# Designing a nanobody against a helix-turn-helix protein, one variant at a time

The target is a helix-turn-helix protein from Alicyclobacillus, and the sequence shown may be one domain of it. The binder is a nanobody, a single antibody domain that touches its target mainly through three loops, CDR1 to CDR3. Structures and binding outcomes alike are computed here, not measured, so read every effect as a prediction.

Target: MNSVVERIEKLRASRGVMKRQISLVCGKDASWYSKILSGERRLNIDDLEKISEYFGVHPCYFFSSIVDE

Starting nanobody: QVQLVESGGGLVQAGDSLTLSCAASGRTDDIGIYGWFRQHPGKEREFVASIFVSSGRTYYADSVKGRFTISRDDVKNMVYLQMNSLKPEDTAVYYCAAEDSEIILGGTPPFDYWGQGTQVTVSS

Predicted complex (target, then binder):
């Protein structure tokens, strides 16, 4: 799982959002996000934009440098 | 695979405007996002602005929102940063950056492709 996917999953879990909701936000099958988590599918930048819009966060949140933590 | 070349930097006075340009070449068909970052002396690079290729949506750091505008010319493969109402705090090396549509995070965060940078100096 790459760092972008880990950040999405952390945010999803903290907000109490179901995994299938992430899939539906991106216009995908309900199981799509689980396949992203498993590494079976790769995340696309356009899907990342949709996810960021859904959570109300700036897209750079997910692909920003982690070194400033 | 993708080369980014910035231009348009220089020395300006506080309150002035400046336009940075970034020429993208190589395999640009696979790029999903372009961005501008800047690096103040002795600090790490920070996000300035981004533009998503498919949606055309733009995003800005709070420190530049309302003053800077990112835009893109699809035909010329050019990315621009219009900087208005410049402040001494905007003094930095500005970098053009790009990321593939398929996100692969293994290089220097946050993007895989980087230009060499262009210096912007805003005197008080």
């Amino acid at each position: 799982m790459n760092s972008v996917v880990e950040r999405i999953e952390k945010l999803r879990a903290s907000r109490g959002v179901m995994k299938r909701q992430i899939s539906l936000v991106c216009g995908k099958d309900a199981s799509w996000y689980s396949k992203i988590l498993s590494g079976e599918r790769r995340l696309n930048i356009d899907d990342l934009e949709k996810i960021s819009e859904y959570f109300g966060v700036h897209p750079c949140y997910f692909f920003s440098s982690i070194v400033d933590e | 695979q993708v080369q980014l070349v910035e231009s348009g930097g220089g020395l300006v006075q506080a309150g002035d405007s400046l336009t940075l340009s970034c020429a993208a070449s190589g395999r640009t068909d696979d790029i999903g996002i372009y961005g501008w970052f800047r690096q103040h002396p002795g600090k790490e690079r920070e996000f300035v602005a981004s533009i998503f290729v498919s949606s055309g949506r733009t995003y800005y750091a709070d420190s530049v929102k309302g003053r800077f505008t990112i835009s893109r010319d699809d035909v010329k493969n050019m990315v621009y940063l219009q900087m208005n109402s410049l402040k001494p705090e905007d003094t930095a090396v500005y970098y053009c950056a790009a990321e593939d549509s398929e996100i692969i995070l293994g290089g220097t965060p946050p993007f895989d492709y980087w230009g060499q940078g262009t210096q912007v100096t805003v005197s008080s």

Numbering is sequential along each chain, not an antibody scheme.

In its modelled pose, the starting design uses mostly CDR2 and CDR3. From CDR2, binder Phe52 packs against target Ile45, Glu49 and Pro59, while Arg57 forms a salt bridge with target Glu53. From CDR3, binder Ile103 sits against target Leu43, Asn44, Ile45 and Leu48, Glu102 pairs with target Arg42, and Pro110 and Phe111 both rest on target Phe63. CDR1 adds Ile33, which meets target Ile45.

Each variant below is built on the best design so far, which at first is this starting nanobody.

## 1. Ile33Ala/Tyr59Arg/Leu105Val

The Ile33Ala/Tyr59Arg/Leu105Val variant is thought to leave this binder less able to bind the target, so none of the three mutations is carried forward. In the best design so far, Ile33 in CDR1 packs against target Ile45, and Leu105 in CDR3 against target Val4. Tyr59 in CDR2 hydrogen-bonds to target Glu49 and also covers His58 and Pro59. The variant has no reliable modelled placement, so its new contacts can't be read. A likely factor is size: alanine and valine offer less nonpolar surface than the residues they replace.

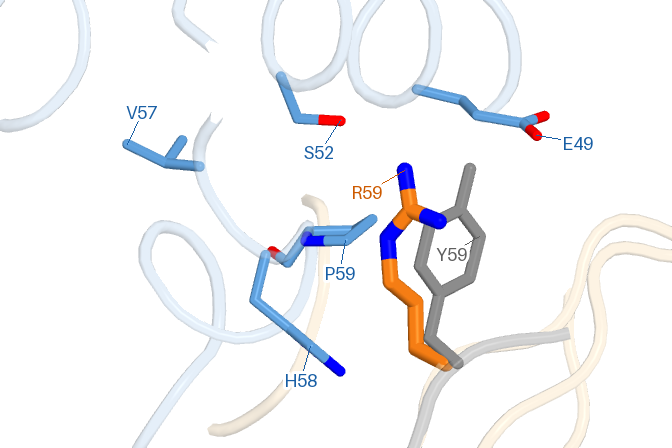
Tyr59Arg laid onto the earlier design's pose, with the old side chain gray, the new one orange, and target Glu49, Ser52, Val57, His58 and Pro59 blue. These views use one predicted model apiece and draw its polar contacts as dashes; only those that persist from model to model count as bonds in the text.

## 2. Glu99Val/Asp100Gly/Ser101Gly

Predicted affinity for the target after Glu99Val/Asp100Gly/Ser101Gly: reduced. The best design so far is still the starting one. All three residues sit at the beginning of CDR3. Glu99 has no lasting contact with the target, and Asp100 only grazes target Ile45. Ser101 does more, with backbone hydrogen bonds to target Asn44 and Ile45. The variant's own contacts can't be modelled with confidence. Glycine has no side chain and makes a loop more flexible, so two in a row may loosen the stretch that holds those backbone bonds.

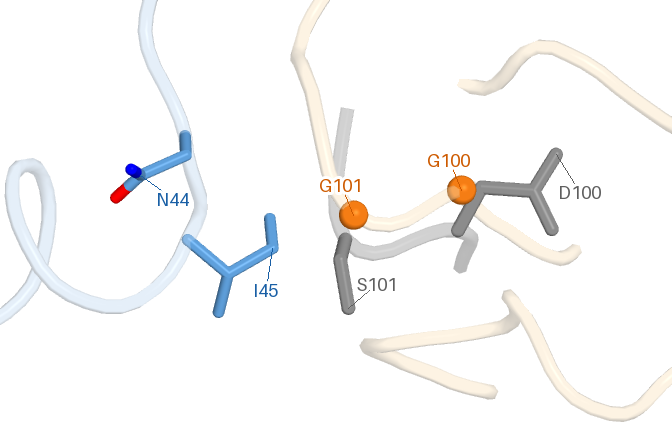
Ser101Gly and Asp100Gly beside target Asn44 and Ile45.

## 3. Ser101Gly/Glu102Ser/Pro110Gly

Applied to this binder, Ser101Gly/Glu102Ser/Pro110Gly is predicted to be detrimental to binding the target, and the mutations are dropped. Ser101 again brings its backbone bonds to target Asn44 and Ile45. Its neighbor Glu102 forms a salt bridge with target Arg42, and Pro110, near the far end of CDR3, packs on target Phe63. No trustworthy interface emerges for the variant. Serine carries no charge, so it cannot replace the salt bridge to Arg42, which probably contributes. The three changes came together, so their shares can't be separated.

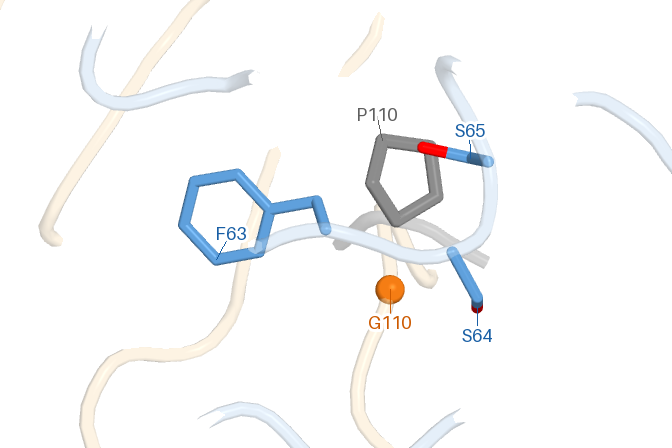
Pro110Gly beside target Phe63, Ser64 and Ser65.

## 4. Ser101Tyr/Ile104Ser/Pro110Asn

Computed for Ser101Tyr/Ile104Ser/Pro110Asn: tighter binding to the target. All three mutations are carried forward. Tyr101 keeps the backbone pairing with target Ile45, packs on Asn44, Ile45 and Asp46, and hydrogen-bonds to Asn44 and Asp46. Residue 104 lies lightly against target Arg42 both before and after. Asn110 gives up proline's packing on target Phe63 for a backbone-to-backbone hydrogen bond with the same residue. Elsewhere, binder Glu99 now packs on Phe63, and the backbones of Glu102 and Ile103 bond to Arg42. Tyrosine is larger than serine and both aromatic and polar, which may suit this mixed surface, though no variant tests it alone.

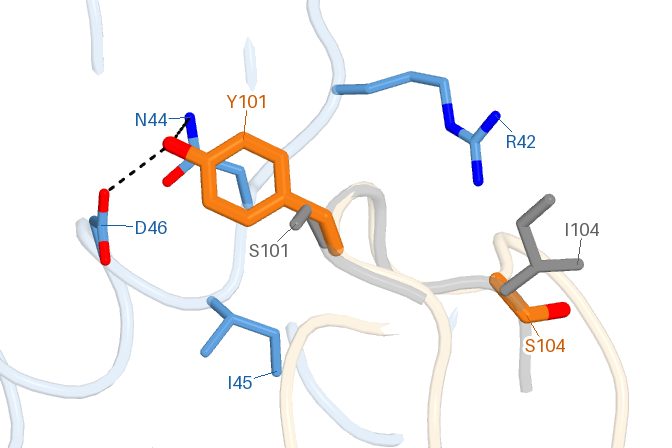
Ser101Tyr and Ile104Ser beside target Arg42, Asn44, Ile45 and Asp46.

## 5. Ser55Tyr/Ser104Gly

The Ser55Tyr/Ser104Gly variant is thought to leave this binder about as able to bind the target as before. The best design so far keeps both serines. In CDR2, Ser55 has only a light contact with target Glu49, and Tyr55 finds no steady partner at all. In CDR3, Gly104 gains a backbone hydrogen bond to target Asn2. Binder Pro109 also gains a backbone pairing with target Ser64, while Tyr59 loses its hydrogen bond to target Glu53. These gains and losses may roughly cancel.

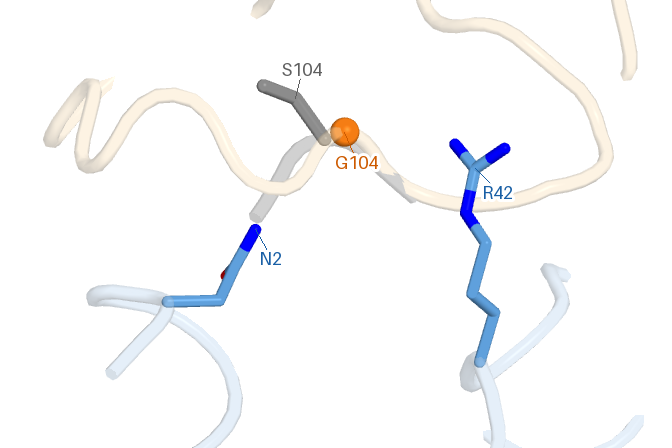
Ser104Gly beside target Asn2 and Arg42.

## 6. Tyr59Arg/Leu105Val

Predicted affinity for the target after Tyr59Arg/Leu105Val: greatly reduced. Neither mutation is kept. In the best design so far, Tyr59 hydrogen-bonds to target Glu49 and Glu53 and packs on Glu49 and Pro59, while Leu105 lies along target Arg42. The variant's placement is too uncertain to show what replaces them. Both mutations appeared in the first variant beside Ile33Ala, so a loss is predicted even with Ile33 intact. Arginine's positive charge might seem a match for two glutamates, but it lacks tyrosine's aromatic ring, which may matter more here.

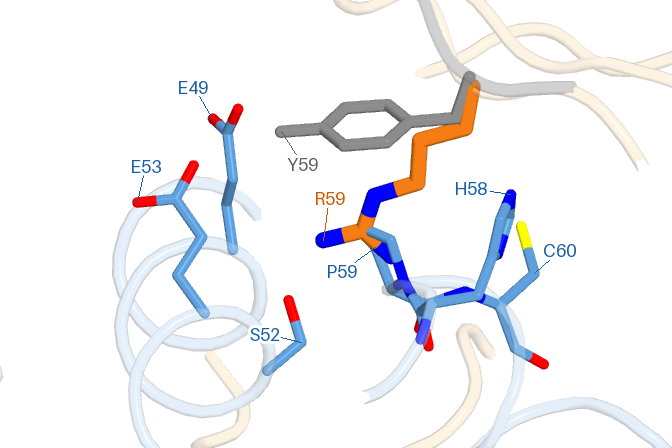
Tyr59Arg laid onto the earlier design's pose, beside target Glu49, Ser52, Glu53, His58, Pro59 and Cys60.

## 7. Ile103Leu/Gly106Glu/Thr108Ser

Applied to this binder, Ile103Leu/Gly106Glu/Thr108Ser is predicted to be beneficial for binding the target, and all three mutations join the best design so far. Leu103 keeps its packing on target Val4, Leu43 and Phe63 and its backbone bonds to Arg42 and Leu43, but no longer packs on Asn44, Ile45 or Leu48. Glu106 hydrogen-bonds through its side chain to the backbone of target Met1, which glycine could not do. Ser108 now skims target Asn2, Ser3 and Val4. Nearby, binder Leu105 packs on target Gly39, and Gly107 pairs backbone to backbone with Ser3. Since residue 103 touches less than before, the gain may come from these other contacts.

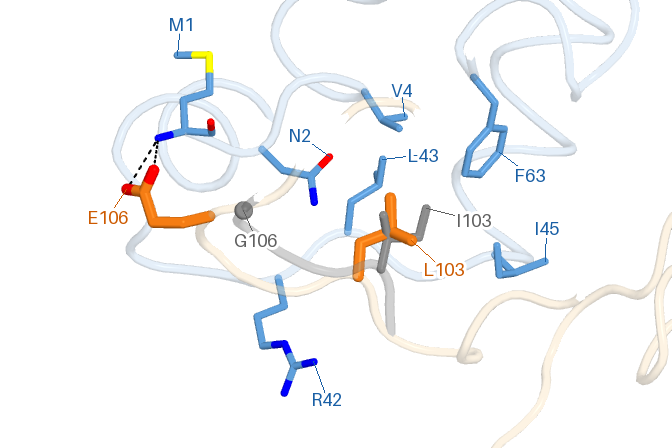
Ile103Leu and Gly106Glu beside target Met1, Asn2, Val4, Arg42, Leu43, Ile45 and Phe63.

## 8. Gly32Glu/Leu103Asp/Ser104Tyr

Computed for Gly32Glu/Leu103Asp/Ser104Tyr: much weaker binding to the target. The best design so far stands. Gly32 in CDR1 lies close to target Ile45 with little real contact. Leu103 packs on target Val4, Leu43 and Phe63, and the backbone of Ser104 bonds to target Asn2. The model doesn't settle on a clear arrangement for the variant. The likeliest problem is Asp103, which would set a negative charge against a nonpolar patch, but the other two mutations can't be cleared.

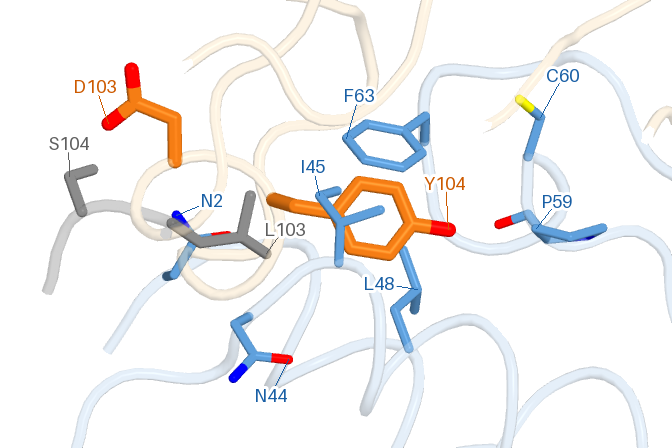
Leu103Asp and Ser104Tyr laid onto the earlier design's pose, beside target Asn2, Asn44, Ile45, Leu48, Pro59, Cys60 and Phe63.

## 9. Gly32Trp/Tyr59Ile/Phe111Trp

The Gly32Trp/Tyr59Ile/Phe111Trp variant is thought to leave this binder far less able to bind the target, and nothing is carried forward. Gly32 sits lightly by target Ile45. Tyr59 holds target Glu49 and Glu53 by hydrogen bonds and packs on Glu49 and Pro59. Phe111, at the end of CDR3, packs on target Cys60 and Phe63. The variant's contacts remain unresolved. Isoleucine is nonpolar, so its side chain cannot make tyrosine's hydrogen bonds to the two glutamates, which may be part of the loss.

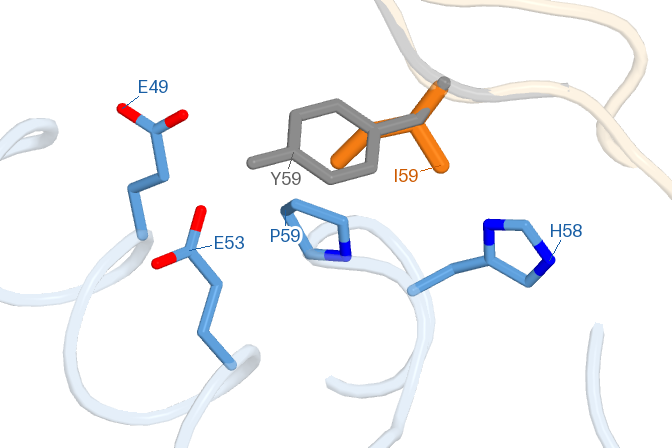
Tyr59Ile laid onto the earlier design's pose, beside target Glu49, Glu53, His58 and Pro59.

## 10. Glu102Asp/Leu103Trp

Predicted affinity for the target after Glu102Asp/Leu103Trp: greatly reduced. Both mutations are set aside. Glu102 has a salt bridge and a backbone hydrogen bond to target Arg42; Asp102 keeps neither and makes only slight contact with Arg42, Leu43 and Asn44. Trp103 still packs on target Val4 and Phe63 and adds Ile45 and Leu48, but loses Leu43 and the backbone bonds to Arg42 and Leu43. Binder Leu105 gains packing on target Val5, while Tyr59, Glu99 and Ser104 lose contacts with Glu53, Phe63 and Asn2. Aspartate has glutamate's charge on a shorter side chain, which may explain the missing salt bridge.

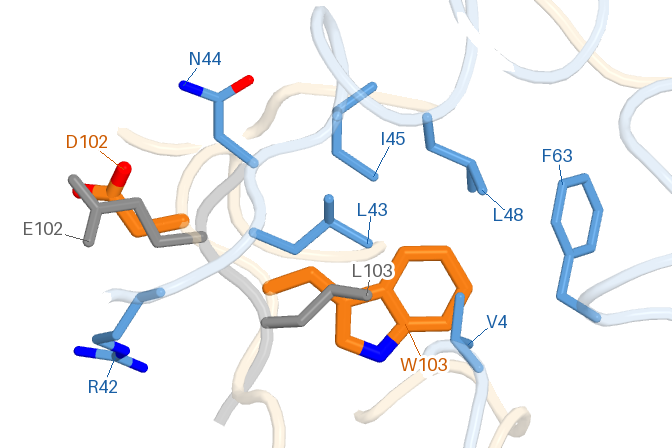
Leu103Trp and Glu102Asp beside target Val4, Arg42, Leu43, Asn44, Ile45, Leu48 and Phe63.

## 11. Leu103Asp/Pro109Gln

Applied to this binder, Leu103Asp/Pro109Gln is predicted to be strongly detrimental to binding the target. The best design so far keeps Leu103 and Pro109. Asp103 retains the backbone pairing with target Leu43 but loses all of leucine's packing on Val4, Leu43 and Phe63. Gln109 holds on to target Ser64 through its backbone, yet swaps packing on Ser3, Arg7 and Phe63 for packing on Met1. The backbones of Glu102, Ser104 and Leu105 also lose hydrogen bonds to the target. A charged aspartate is a poor match for nonpolar neighbors, the probable reason its packing vanishes.

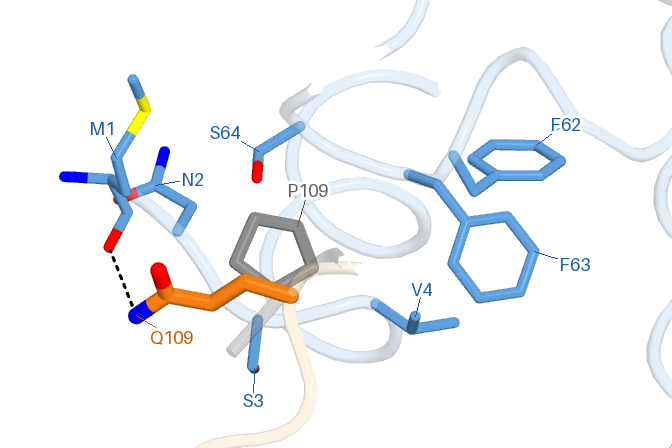
Pro109Gln beside target Met1, Asn2, Ser3, Val4, Phe62, Phe63 and Ser64.

## 12. Glu99Pro/Asp100Arg

Computed for Glu99Pro/Asp100Arg: tighter binding to the target. Both mutations are carried forward. Oddly, little changes at the two positions themselves: residue 99 packs on target Phe63 before and after, and residue 100 stays at the edge of target Ile45. The differences lie farther along. Binder Leu103 now packs on Ile45, and Leu105 gains packing on Val5 and a backbone hydrogen bond to Ser3. Against that, Tyr59 loses its hydrogen bonds to Glu49 and Glu53 and its packing on Glu49. The direct contacts don't explain the gain; the added nonpolar packing by the two leucines may.

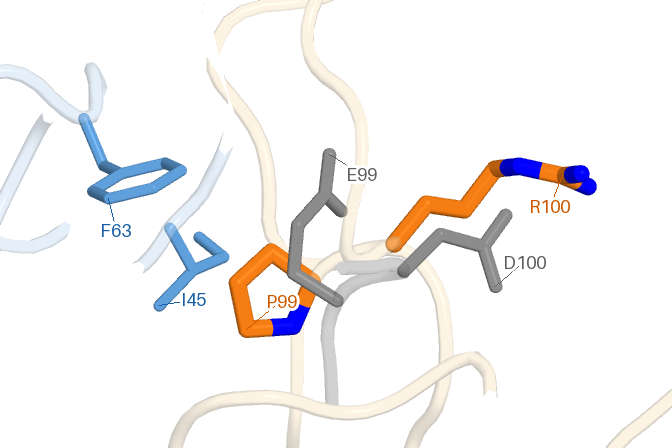
Glu99Pro and Asp100Arg beside target Ile45 and Phe63.

## 13. Gly32Lys/Tyr101Ile/Glu102Pro

The Gly32Lys/Tyr101Ile/Glu102Pro variant is thought to leave this binder far less able to bind the target, so the best design so far is unchanged. Gly32 is again a light neighbor of target Ile45. Tyr101 packs on target Asn44, Ile45 and Asp46, hydrogen-bonds to Asp46 and pairs with Ile45 through the backbone. Glu102 holds its salt bridge to Arg42. What the variant does instead is not resolved. Neither isoleucine nor proline has a polar side chain, so the links to Asp46 and Arg42 would be hard to keep.

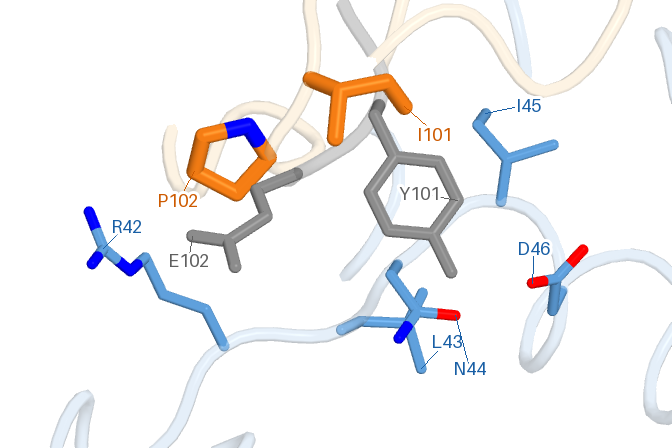
Tyr101Ile and Glu102Pro laid onto the earlier design's pose, beside target Arg42, Leu43, Asn44, Ile45 and Asp46.

## 14. Tyr101Glu/Asn110Ser

Predicted affinity for the target after Tyr101Glu/Asn110Ser: greatly reduced. Neither mutation is adopted. Tyr101 plays the same part as before, against target Asn44, Ile45 and Asp46, and Asn110 hydrogen-bonds to target Ser64. The variant yields no interface worth interpreting. Glutamate would bring a negative charge up to the negative Asp46 and give up the aromatic ring, a plausible cause, though Asn110Ser may add to the loss.

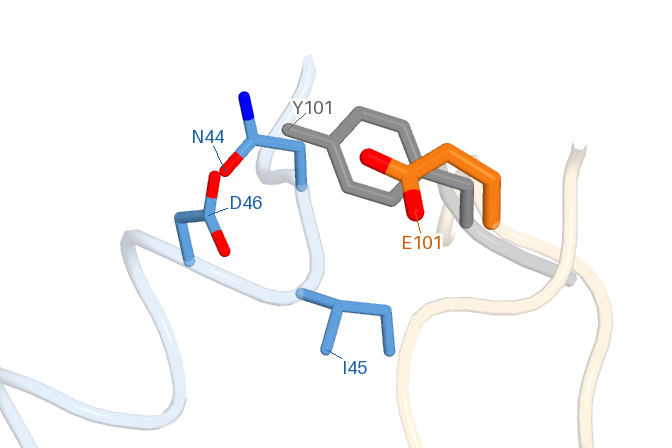
Tyr101Glu beside target Asn44, Ile45 and Asp46.

## 15. Pro99Val/Ser104Val/Asn110Gly

Applied to this binder, Pro99Val/Ser104Val/Asn110Gly is predicted to be detrimental to binding the target, and the three mutations are left out. Val99 still packs on target Phe63. Val104 trades a faint contact with target Ser3 and Val5 for a backbone hydrogen bond to Asn2. Gly110 loses the hydrogen bond to Ser64 and only brushes Phe63 and Ser64. Binder Ile33 gains packing on Phe63, and Tyr59 regains a hydrogen bond to Glu49. Glycine has no side chain to replace asparagine's, and that lost bond is the clearest candidate for the drop.

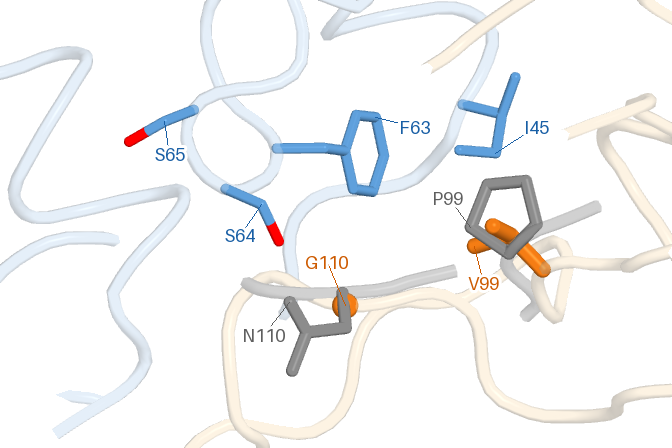
Asn110Gly and Pro99Val beside target Ile45, Phe63, Ser64 and Ser65.

## 16. Phe52Gln/Arg57Gln/Tyr59Asn

Computed for Phe52Gln/Arg57Gln/Tyr59Asn: much weaker binding to the target. The best design so far retains its CDR2. There, Phe52 packs on target Ile45, Glu49 and Pro59, Arg57 forms a salt bridge with Glu53, and Tyr59 packs on His58 and Pro59. The variant can't be placed with any assurance. It replaces two aromatic residues and a positive charge with neutral polar side chains, so both packing and charge pairing probably suffer.

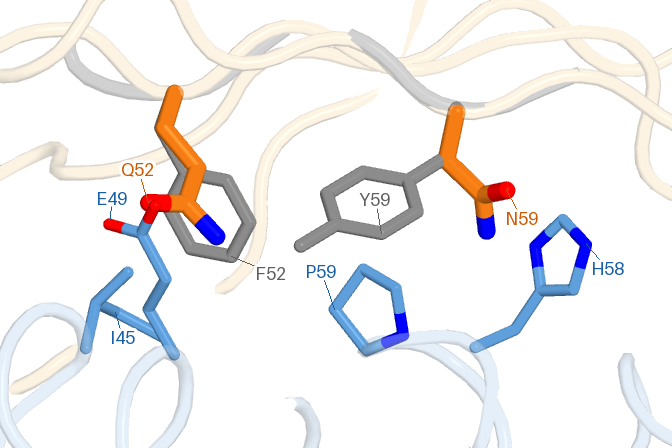
Tyr59Asn and Phe52Gln laid onto the earlier design's pose, beside target Ile45, Glu49, His58 and Pro59.

## 17. Arg57Gly/Arg100Pro/Gly107Leu

The Arg57Gly/Arg100Pro/Gly107Leu variant is thought to leave this binder far less able to bind the target, and its mutations are not kept. Gly57 loses the salt bridge to target Glu53 and only grazes Glu49. Pro100 stays at the edge of target Ile45, as Arg100 did, and Leu107 shifts a slight contact from Ser3 to Asn2. Tyr59 gains a hydrogen bond to Glu49, Leu105 packs on Gly39 and Pro109 on Val4, but Leu105 loses its backbone bond to Ser3. With no charge at position 57, nothing there can pair with Glu53, which probably weighs most.

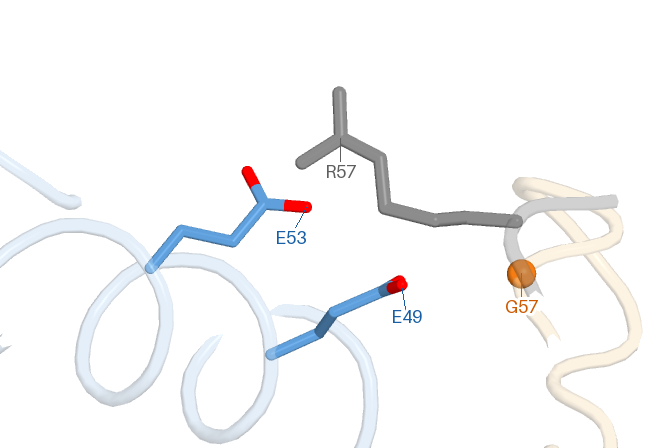
Arg57Gly beside target Glu49 and Glu53.

## The overall best design

The overall best is the design that came out of the Glu99Pro/Asp100Arg variant. Relative to the start it carries Glu99Pro, Asp100Arg, Ser101Tyr, Ile103Leu, Ile104Ser, Gly106Glu, Thr108Ser and Pro110Asn, all in CDR3. It is predicted to bind far better than the starting nanobody, with moderate confidence in the modelled interface.

Final nanobody: QVQLVESGGGLVQAGDSLTLSCAASGRTDDIGIYGWFRQHPGKEREFVASIFVSSGRTYYADSVKGRFTISRDDVKNMVYLQMNSLKPEDTAVYYCAAPRYELSLEGSPNFDYWGQGTQVTVSS

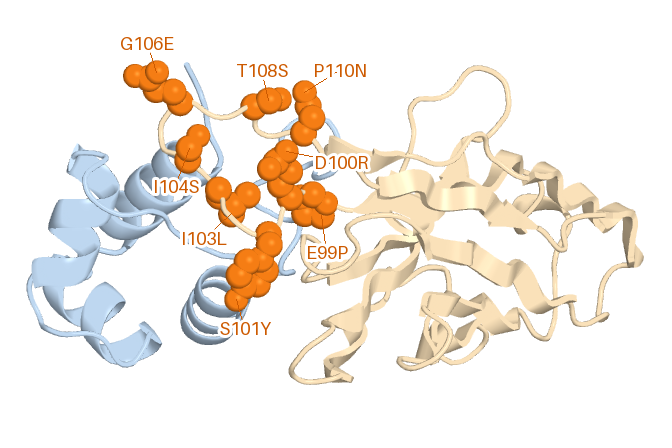
The whole final complex, with the target pale blue, the binder pale orange, and the side chains that differ from the start shown as orange spheres.

## What this target wants from a binder

The predictions favor a CDR3 that alternates polar and nonpolar contacts. Position 101 favors tyrosine, facing target Asn44, Ile45 and Asp46; glycine, isoleucine and glutamate all appear in weaker variants. Position 102 favors glutamate for target Arg42, and even aspartate came with a large predicted loss. Position 103 favors a mid-sized nonpolar side chain against target Val4, Leu43 and Ile45: leucine is in the best design, while aspartate and tryptophan accompany large losses. At 105, leucine is favored over the smaller valine.

Toward the end of CDR3, the predictions favor proline at 109, asparagine at 110 near target Ser64, and phenylalanine at 111 against target Cys60 and Phe63. In CDR2, they favor aromatic residues at 52 and 59, around target Ile45 and Pro59, and a positive charge at 57 for target Glu53.

What to avoid follows from this: charge against the nonpolar patch, glycine where a side chain does the work, and the loss of a charged partner for Arg42 or Glu53. Replacing Gly32 in CDR1 also looks risky, since every variant that did so fell far behind. Positions 55 and 104 seem more tolerant, at least for the one pair of mutations that left predicted binding about level.

Every variant changed more than one residue, so these are patterns across combinations, not verdicts on single mutations. The preferences at 52, 109 and 111 rest on one variant each, and the help from Glu106, Pro99 and Arg100 was never tested separately. Whether any of these designs binds in reality is still unknown.